Biochemist: Our target is a superoxide dismutase from Bacteroidota, possibly just one domain of it: MKIIAIDRIMPSASDERIREVVIQEAIHTWVLYSNDVIRELYFRKDRPGVVLVLECPSVGDARMLLSSFPLVKAGVIEFDIIPVGYFVPFGTLFSQDLMERLH

The starting binder is a nanobody: QVQLQESGGGLVQAGGSLTLSCAVSGLTSSNYLFGWFRQAPGKEREFVAAIDWSGGTTYYTDSVKGRFTISRDNAKNTVFLQMNSLKPEDTAVYYCAASNLLAWYFPSRAGLVDYWGQGTQVTVSS

In silico complex, binder last:
Amino acid sequence: MKIIAIDRIMPSASDERIREVVIQEAIHTWVLYSNDVIRELYFRKDRPGVVLVLECPSVGDARMLLSSFPLVKAGVIEFDIIPVGYFVPFGTLFSQDLMERLH
Amino acid sequence: QVQLQESGGGLVQAGGSLTLSCAVSGLTSSNYLFGWFRQAPGKEREFVAAIDWSGGTTYYTDSVKGRFTISRDNAKNTVFLQMNSLKPEDTAVYYCAASNLLAWYFPSRAGLVDYWGQGTQVTVSS
């Protein structure tokens, strides 16, 4: 299943702790990207942050995977986990029942 | 050696405009996030704006959104801050800042800045 993961910065994070782990975070992210665990990754343009696109068997697997990130382990960020799927309305757009209701 | 040299500060009336410049030398700009911070008397340095090396992504503190614009000229290795609709509360020493690209997640944190300019005074009179 496809998972969207969006970070949140935790208020109590210290600059020293962030500086210690940001290098490890970049390496960890590269490993997951190069192994096709992370399918897409982006920096946000509306605020500082990232958007990750994962392919995982379940939300539980995604949570376990995201908990391994150095910034998550250090308590600097958390991820919101958003499972997504096919846009269902397109699958039903031309159903006979819907077409009868639109007339 | 790395040098960040600010210019363009001064005295301006409320509602006026001012452009700050930061000449960058001794850095390969593709490895750095650039920004502006400011410090009013008796306060800590606060984030104003940041720009990536490509100029494609910018961040602003809420109190300056819509009034300030950060930009850069890669050919001149210079970063700019256009300040419009200036208010007395914008009065501060403005510092140019350069942070390693690994600080991309946290552009507003002064503790992650690697290099600072010497600062330029901006004073907004009523």

Where do they meet?

Structural biologist: All the structures and binding outcomes we discuss come from computation, not measurement. Numbering is sequential along each chain rather than by an antibody scheme. The site includes the target's helical residues D15, I18, R19, V22, I23, E25 and L71, strand residues D7, I9, F43 and V50, and the loop from R44 to G49. The binder's CDR2 meets that loop, and CDR3 makes the remaining contacts. We compare each candidate with the parent sequence, the best design so far.

Biochemist: In CDR3, L102 touches target I23 and W104 touches target F43. How does L102Y with W104Y look for binding?

Structural biologist: Poor; predicted binding deteriorates, so we keep the parent. The candidate has no reliable pose. A polar hydroxyl may suit one of these hydrophobic contacts badly, but we cannot say which.

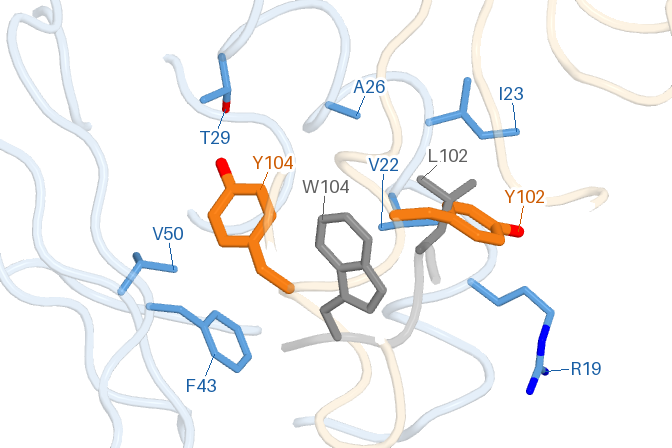
L102Y and W104Y near target I23 and F43, with old side chains gray, new ones orange and target residues blue. Dashes in these pictures mark polar contacts in a single prediction; the text goes by what most predictions agree on, which may be fewer bonds.

Biochemist: Binder F106 sits against target I9, I18, L71 and V76. Does F106I outperform the parent sequence?

Structural biologist: No, it is predicted to underperform, and its placement is uncertain. Isoleucine is hydrophobic too, but probably cannot fill this pocket as the ring does.

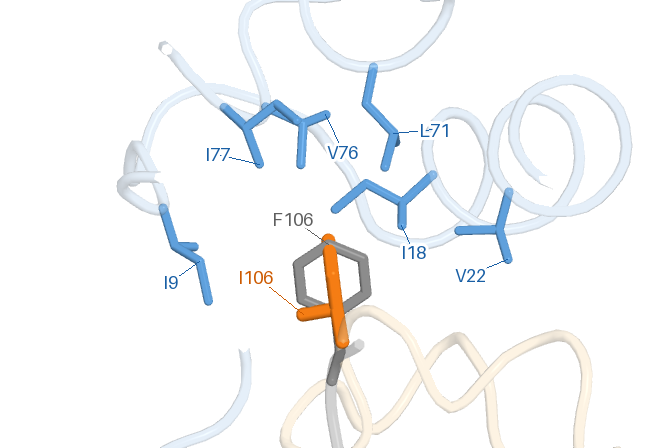
F106I among target I9, I18, L71 and V76.

Biochemist: T57 in CDR2 touches target K45, while A103 in CDR3 has no steady partner. Would T57I with A103Y leave binding unaffected?

Structural biologist: No, predicted binding rises, and this becomes the parent sequence. I57 meets target F43, and Y103 lies against target R19 and V22. Binder Y105 gains a hydrogen bond to target D7 and contact with I9, while binder F106 loses target I9 and L71. Extra buried surface plausibly helps, though the credit belongs to the pair.

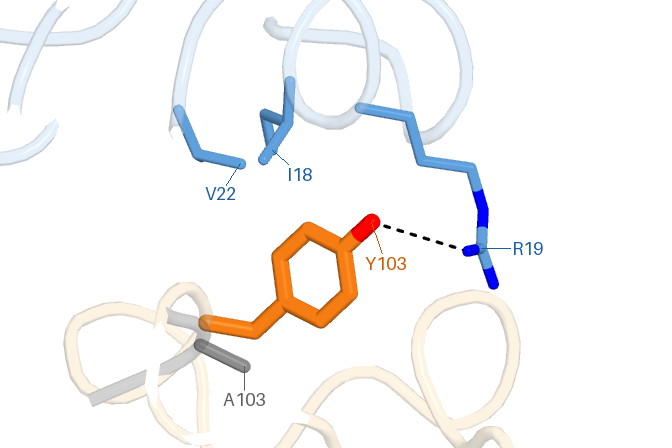
A103Y beside target I18, R19 and V22.

Biochemist: Binder P107 rests on target P48. Is complex formation favoured or disfavoured by P107V?

Structural biologist: Neither, by prediction, so proline stays. Valine only grazes P48, and binder Y105 loses target L71, suggesting these contacts contribute little.

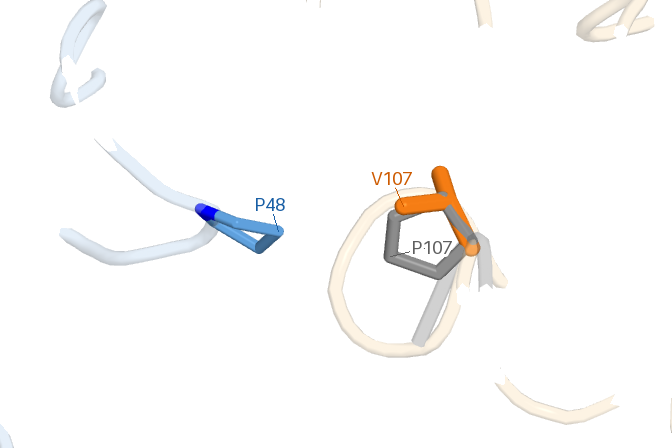
P107V next to target P48.

Biochemist: Binder L112 lies against target D15, I18 and R19, and binder D114 now has no stable contact. What about L112I with D114S?

Structural biologist: Very poor; predicted binding falls sharply, with no dependable pose, and we discard it. Isoleucine branches nearer the backbone and may fit the helix badly, although losing the aspartate could also matter.

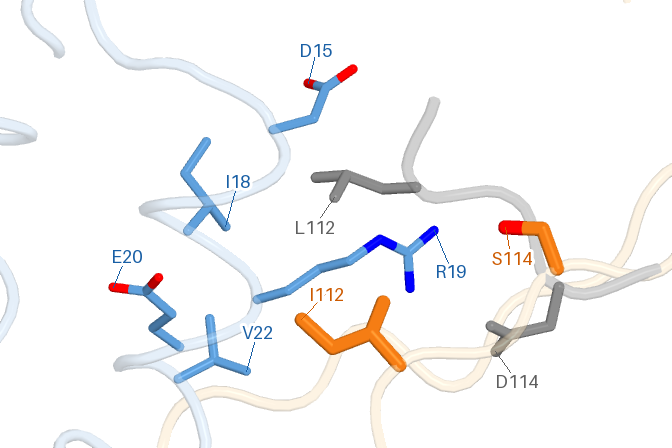
L112I and D114S overlaid on the parent's pose, near target D15, I18 and R19.

Biochemist: Binder L101 has no regular partner. Binder Y105 hydrogen-bonds to target D7 and touches I9, G49, V50, L71 and I77. Does L101T with Y105R beat the parent?

Structural biologist: Yes, by a wide predicted margin, making it the new parent sequence. R105 forms salt bridges with target D7 and E25 while still touching V50 and L71, and binder F106 regains target I9 and L71. T101 still has no steady contact. Pairing a positive charge with two acids is the likeliest explanation, though the substitutions are not separated.

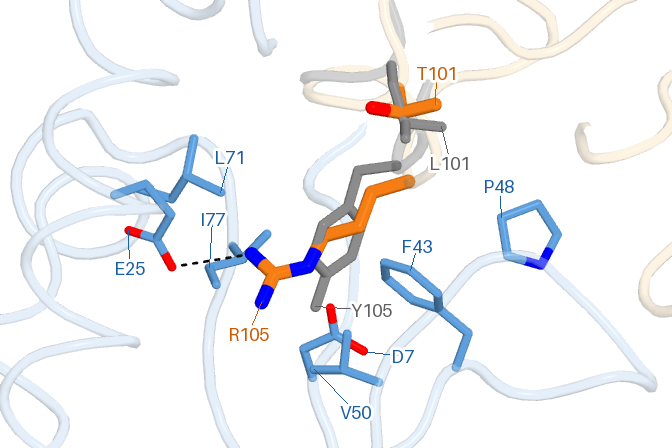
Y105R and L101T, with target D7, E25, V50 and L71.

Biochemist: Binder F106 is in its pocket, and the backbone of binder G111 hydrogen-bonds to target R19. Would binding be unaffected by F106I with G111N?

Structural biologist: No, it is expected to drop steeply, and no convincing pose emerges. The parent stays. F106I already does harm alone, so asparagine's share is unclear.

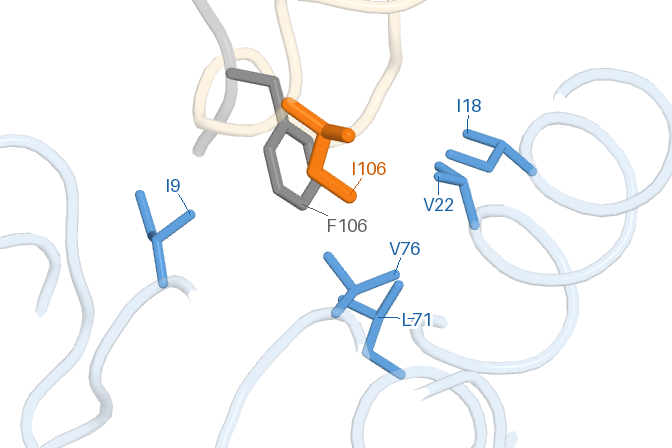
F106I with target I9, I18, V22, L71 and V76.

Biochemist: Binder L102 now touches target V22, and binder L112 covers target D15, I18 and R19. Do L102V and L112G together favour the complex?

Structural biologist: They strongly disfavour it in the prediction, leaving the pose unresolved, so neither is kept. Both remove hydrophobic surface facing the helix, which may explain the loss.

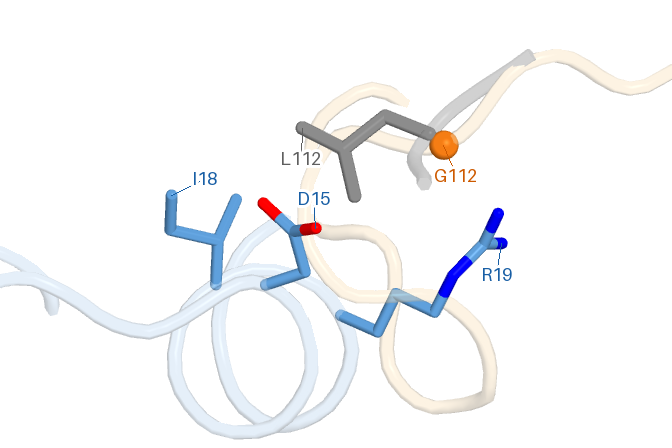
L112G overlaid on the parent's pose, beside target D15, I18 and R19.

Biochemist: In CDR2, Y59 hydrogen-bonds to the backbone of target R44 and leans on R47 and P48. How does Y59F look?

Structural biologist: Unremarkable, with predicted binding unchanged, so tyrosine stays. Phenylalanine loses the hydrogen bond but keeps both packing contacts. The hydroxyl seems dispensable.

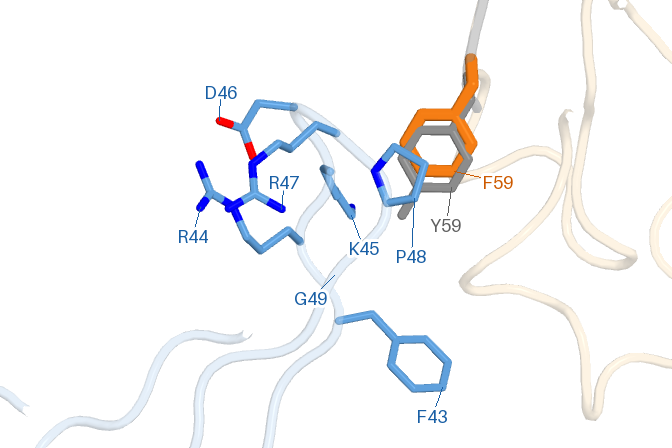
Y59F along the target loop containing R44, R47 and P48.

Biochemist: Back to binder G111, whose backbone bonds to target R19. Does G111A outperform the parent?

Structural biologist: No, predicted performance is on par, and we retain glycine. Alanine preserves that bond and adds contact with target D15. There seems to be room for a methyl group, but little reward.

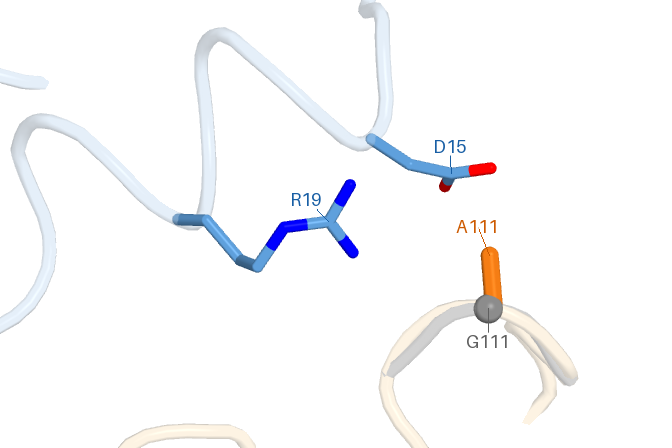
G111A beside target D15 and R19.

Biochemist: Would F106Q, replacing the binder ring that contacts target I9, I18, L71 and V76, leave binding as it is?

Structural biologist: No, predicted binding drops heavily, and we reject it. Glutamine keeps only I18 of those partners, and binder Y103 loses I18. A salt bridge from binder D114 to target R19 does not compensate. A polar amide probably suits this greasy pocket poorly.

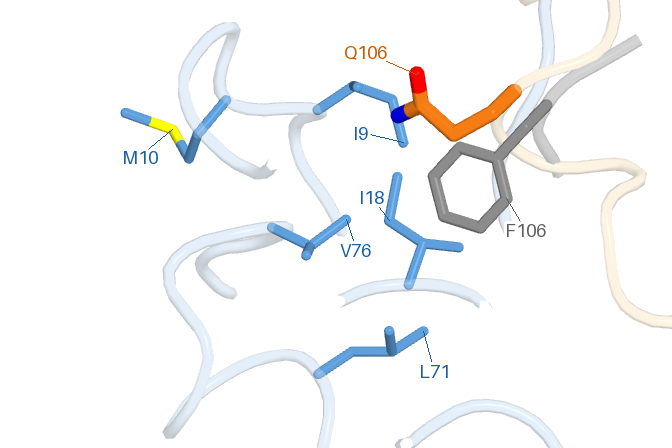
F106Q among target I9, I18, L71 and V76.

Biochemist: Binder R105 pairs with target D7 and E25, and binder L112 rests on target D15, I18 and R19. Is the complex favoured by R105K with L112D?

Structural biologist: It is computed to be strongly disfavoured, with no trustworthy pose, so the parent stands. Aspartate would put negative charge near target D15, and lysine may bridge two acids less well. Either could be responsible.

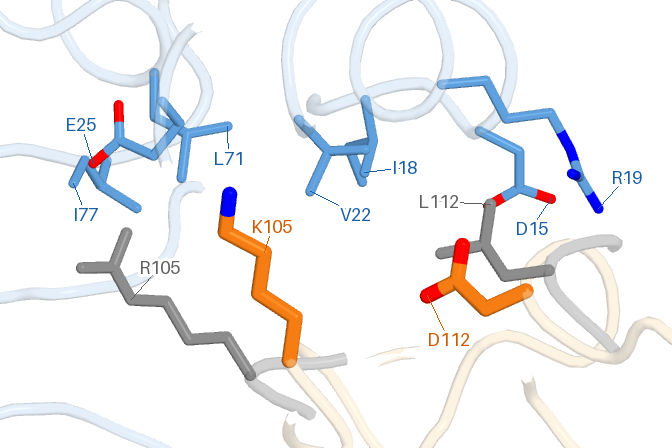
R105K and L112D overlaid on the parent's pose, with target D15, I18, R19 and E25.

Biochemist: How does P107N look, at the binder's contact with target P48?

Structural biologist: Predicted binding is about the same, and we keep proline. Asparagine hardly reaches P48, binder I57 loses target F43, and binder R105 loses target L71. As with valine, the position appears forgiving.

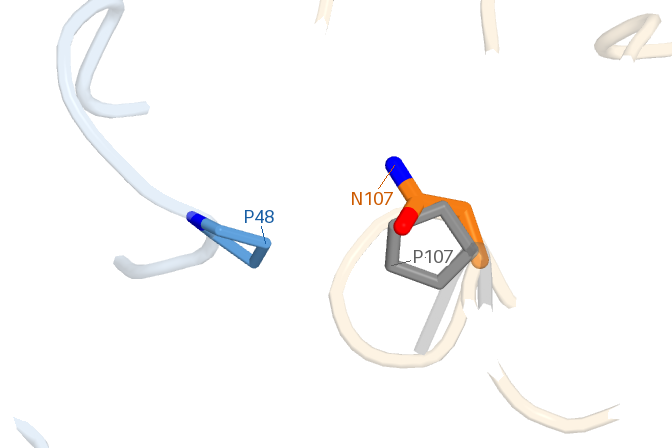
P107N next to target P48.

Biochemist: Binder I57 touches target F43 and K45, and binder Y59 engages target R44, R47 and P48. Does I57V with Y59F surpass the parent?

Structural biologist: No, they are predicted to be level, so nothing is adopted. V57 keeps only K45. F59 gives up the R44 hydrogen bond but touches K45, R47 and P48, while binder R105 loses target L71. CDR2 apparently tolerates modest trimming.

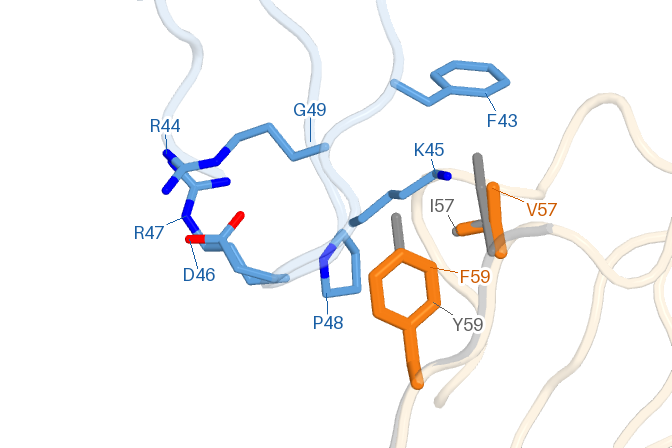
I57V and Y59F near target F43, K45, R47 and P48.

Biochemist: Take binder R105, on target D7 and E25, and binder L112, on the target helix. Would R105V with L112D leave binding unaffected?

Structural biologist: No, a large drop is predicted, with no credible pose, and we discard it. Valine cannot form salt bridges, and aspartate again replaces a hydrophobic contact. Both plausibly hurt.

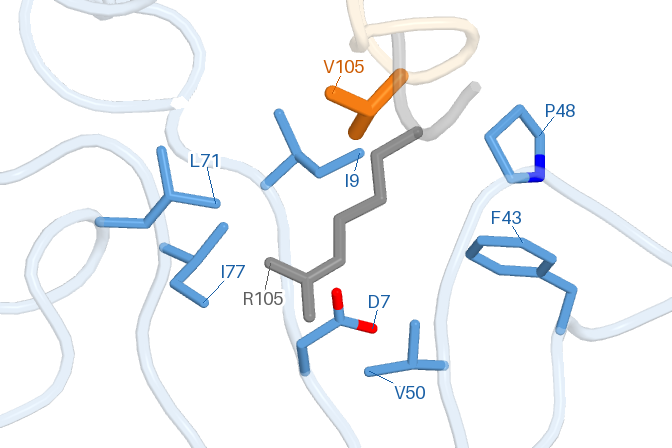
R105V overlaid on the parent's pose, with target D7, I9, V50 and L71.

Biochemist: Binder W104 lies against target F43. Does W104L favour or disfavour the complex?

Structural biologist: It favours it in the prediction and enters the parent sequence. Leucine keeps the F43 contact, while binder R105 gains target F43 and G49 and loses L71. An aromatic ring seems unnecessary here, and the smaller side chain may let the arginine settle better.

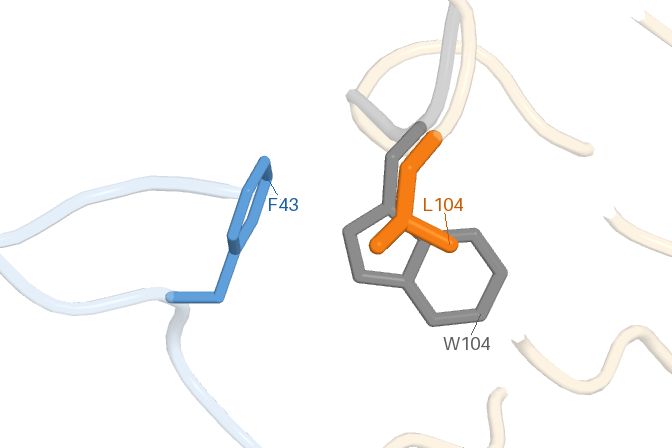
W104L against target F43.

Biochemist: S29 in CDR1 has no steady contact. Binder R105 bridges target D7 and E25 and touches F43, G49 and V50. How about S29L with R105Y?

Structural biologist: Very poor; predicted binding deteriorates greatly and the pose is uncertain, so both are dropped. Restoring tyrosine removes the charge that pairs with the acids, the likely cause, although S29L may contribute.

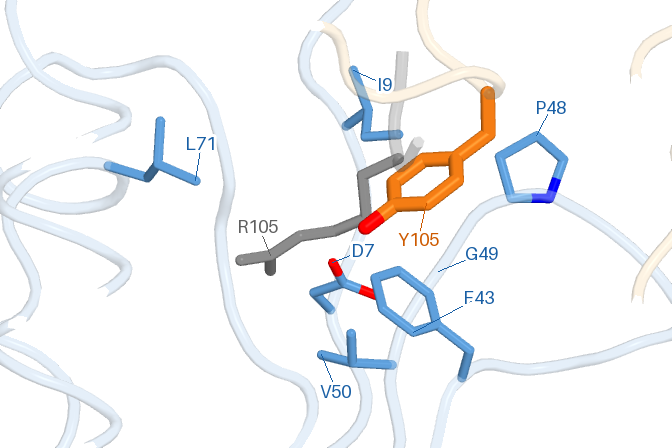
R105Y overlaid on the parent's pose, with target D7, F43, G49 and V50.

Biochemist: Binder R109 forms a salt bridge with target D15, hydrogen-bonds to the A13 backbone and touches I18. Binder G111 bonds to target R19. Does R109M with G111N outperform the parent?

Structural biologist: No, it is predicted to fall far short, without a well-defined pose, and the parent remains. Methionine cannot reproduce arginine's polar contacts, and asparagine may be too large where alanine fits. We cannot apportion the loss.

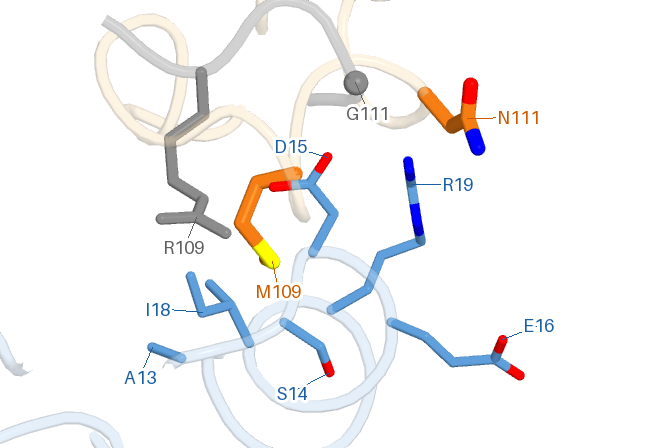
R109M and G111N overlaid on the parent's pose, near target A13, D15, I18 and R19.

Biochemist: Binder Y103 covers target I18, R19 and V22. Would Y103L leave binding unaffected?

Structural biologist: Essentially yes, by prediction, so tyrosine stays. Leucine keeps only V22. Binder L112 gains a backbone hydrogen bond to target R19, and binder R109 loses its packing against target D15. Covering V22 may be enough.

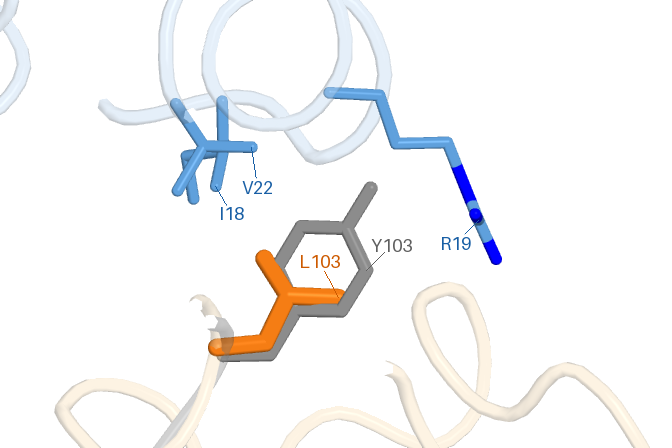
Y103L beside target I18, R19 and V22.

Biochemist: Which design comes out best overall?

Structural biologist: The one carrying T57I, L101T, A103Y, W104L and Y105R. It is predicted to bind far better than the start, with a confidently modelled interface. Its sequence is: QVQLQESGGGLVQAGGSLTLSCAVSGLTSSNYLFGWFRQAPGKEREFVAAIDWSGGITYYTDSVKGRFTISRDNAKNTVFLQMNSLKPEDTAVYYCAASNTLYLRFPSRAGLVDYWGQGTQVTVSS

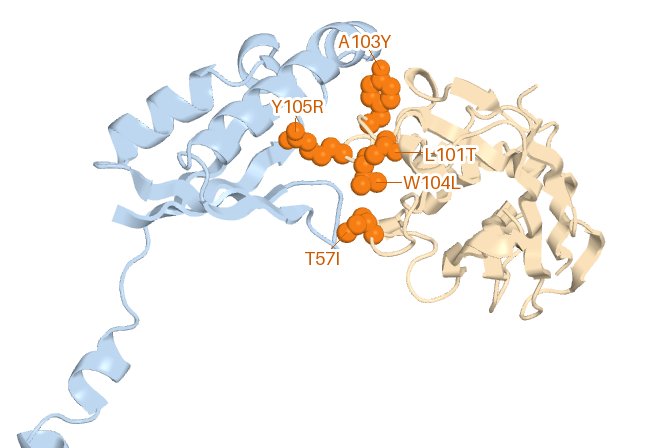
The whole final complex, with the target pale blue, the binder pale orange and side chains that differ from the start as orange spheres.

Biochemist: So what does this target want from a binder?

Structural biologist: The predictions favour a CDR3 that combines charge pairing with well-fitted hydrophobic groups. They favour arginine at binder position 105, between target D7 and E25, and phenylalanine at 106, in the pocket of target I9, I18, L71 and V76. Leucine at 104 suits target F43 better than tryptophan, and tyrosine or leucine at 103 covers target V22.

Along the target helix, they favour keeping binder L102, R109 and L112, though those are only ever changed alongside another residue. Glycine or alanine serves at 111. Binder positions 57, 59 and 107 accept the alternatives tried without predicted gain.

Avoid isoleucine or glutamine at 106, and be wary of replacing R105, removing the positive charge at 109, putting asparagine at 111, or shrinking, reshaping or charging L112.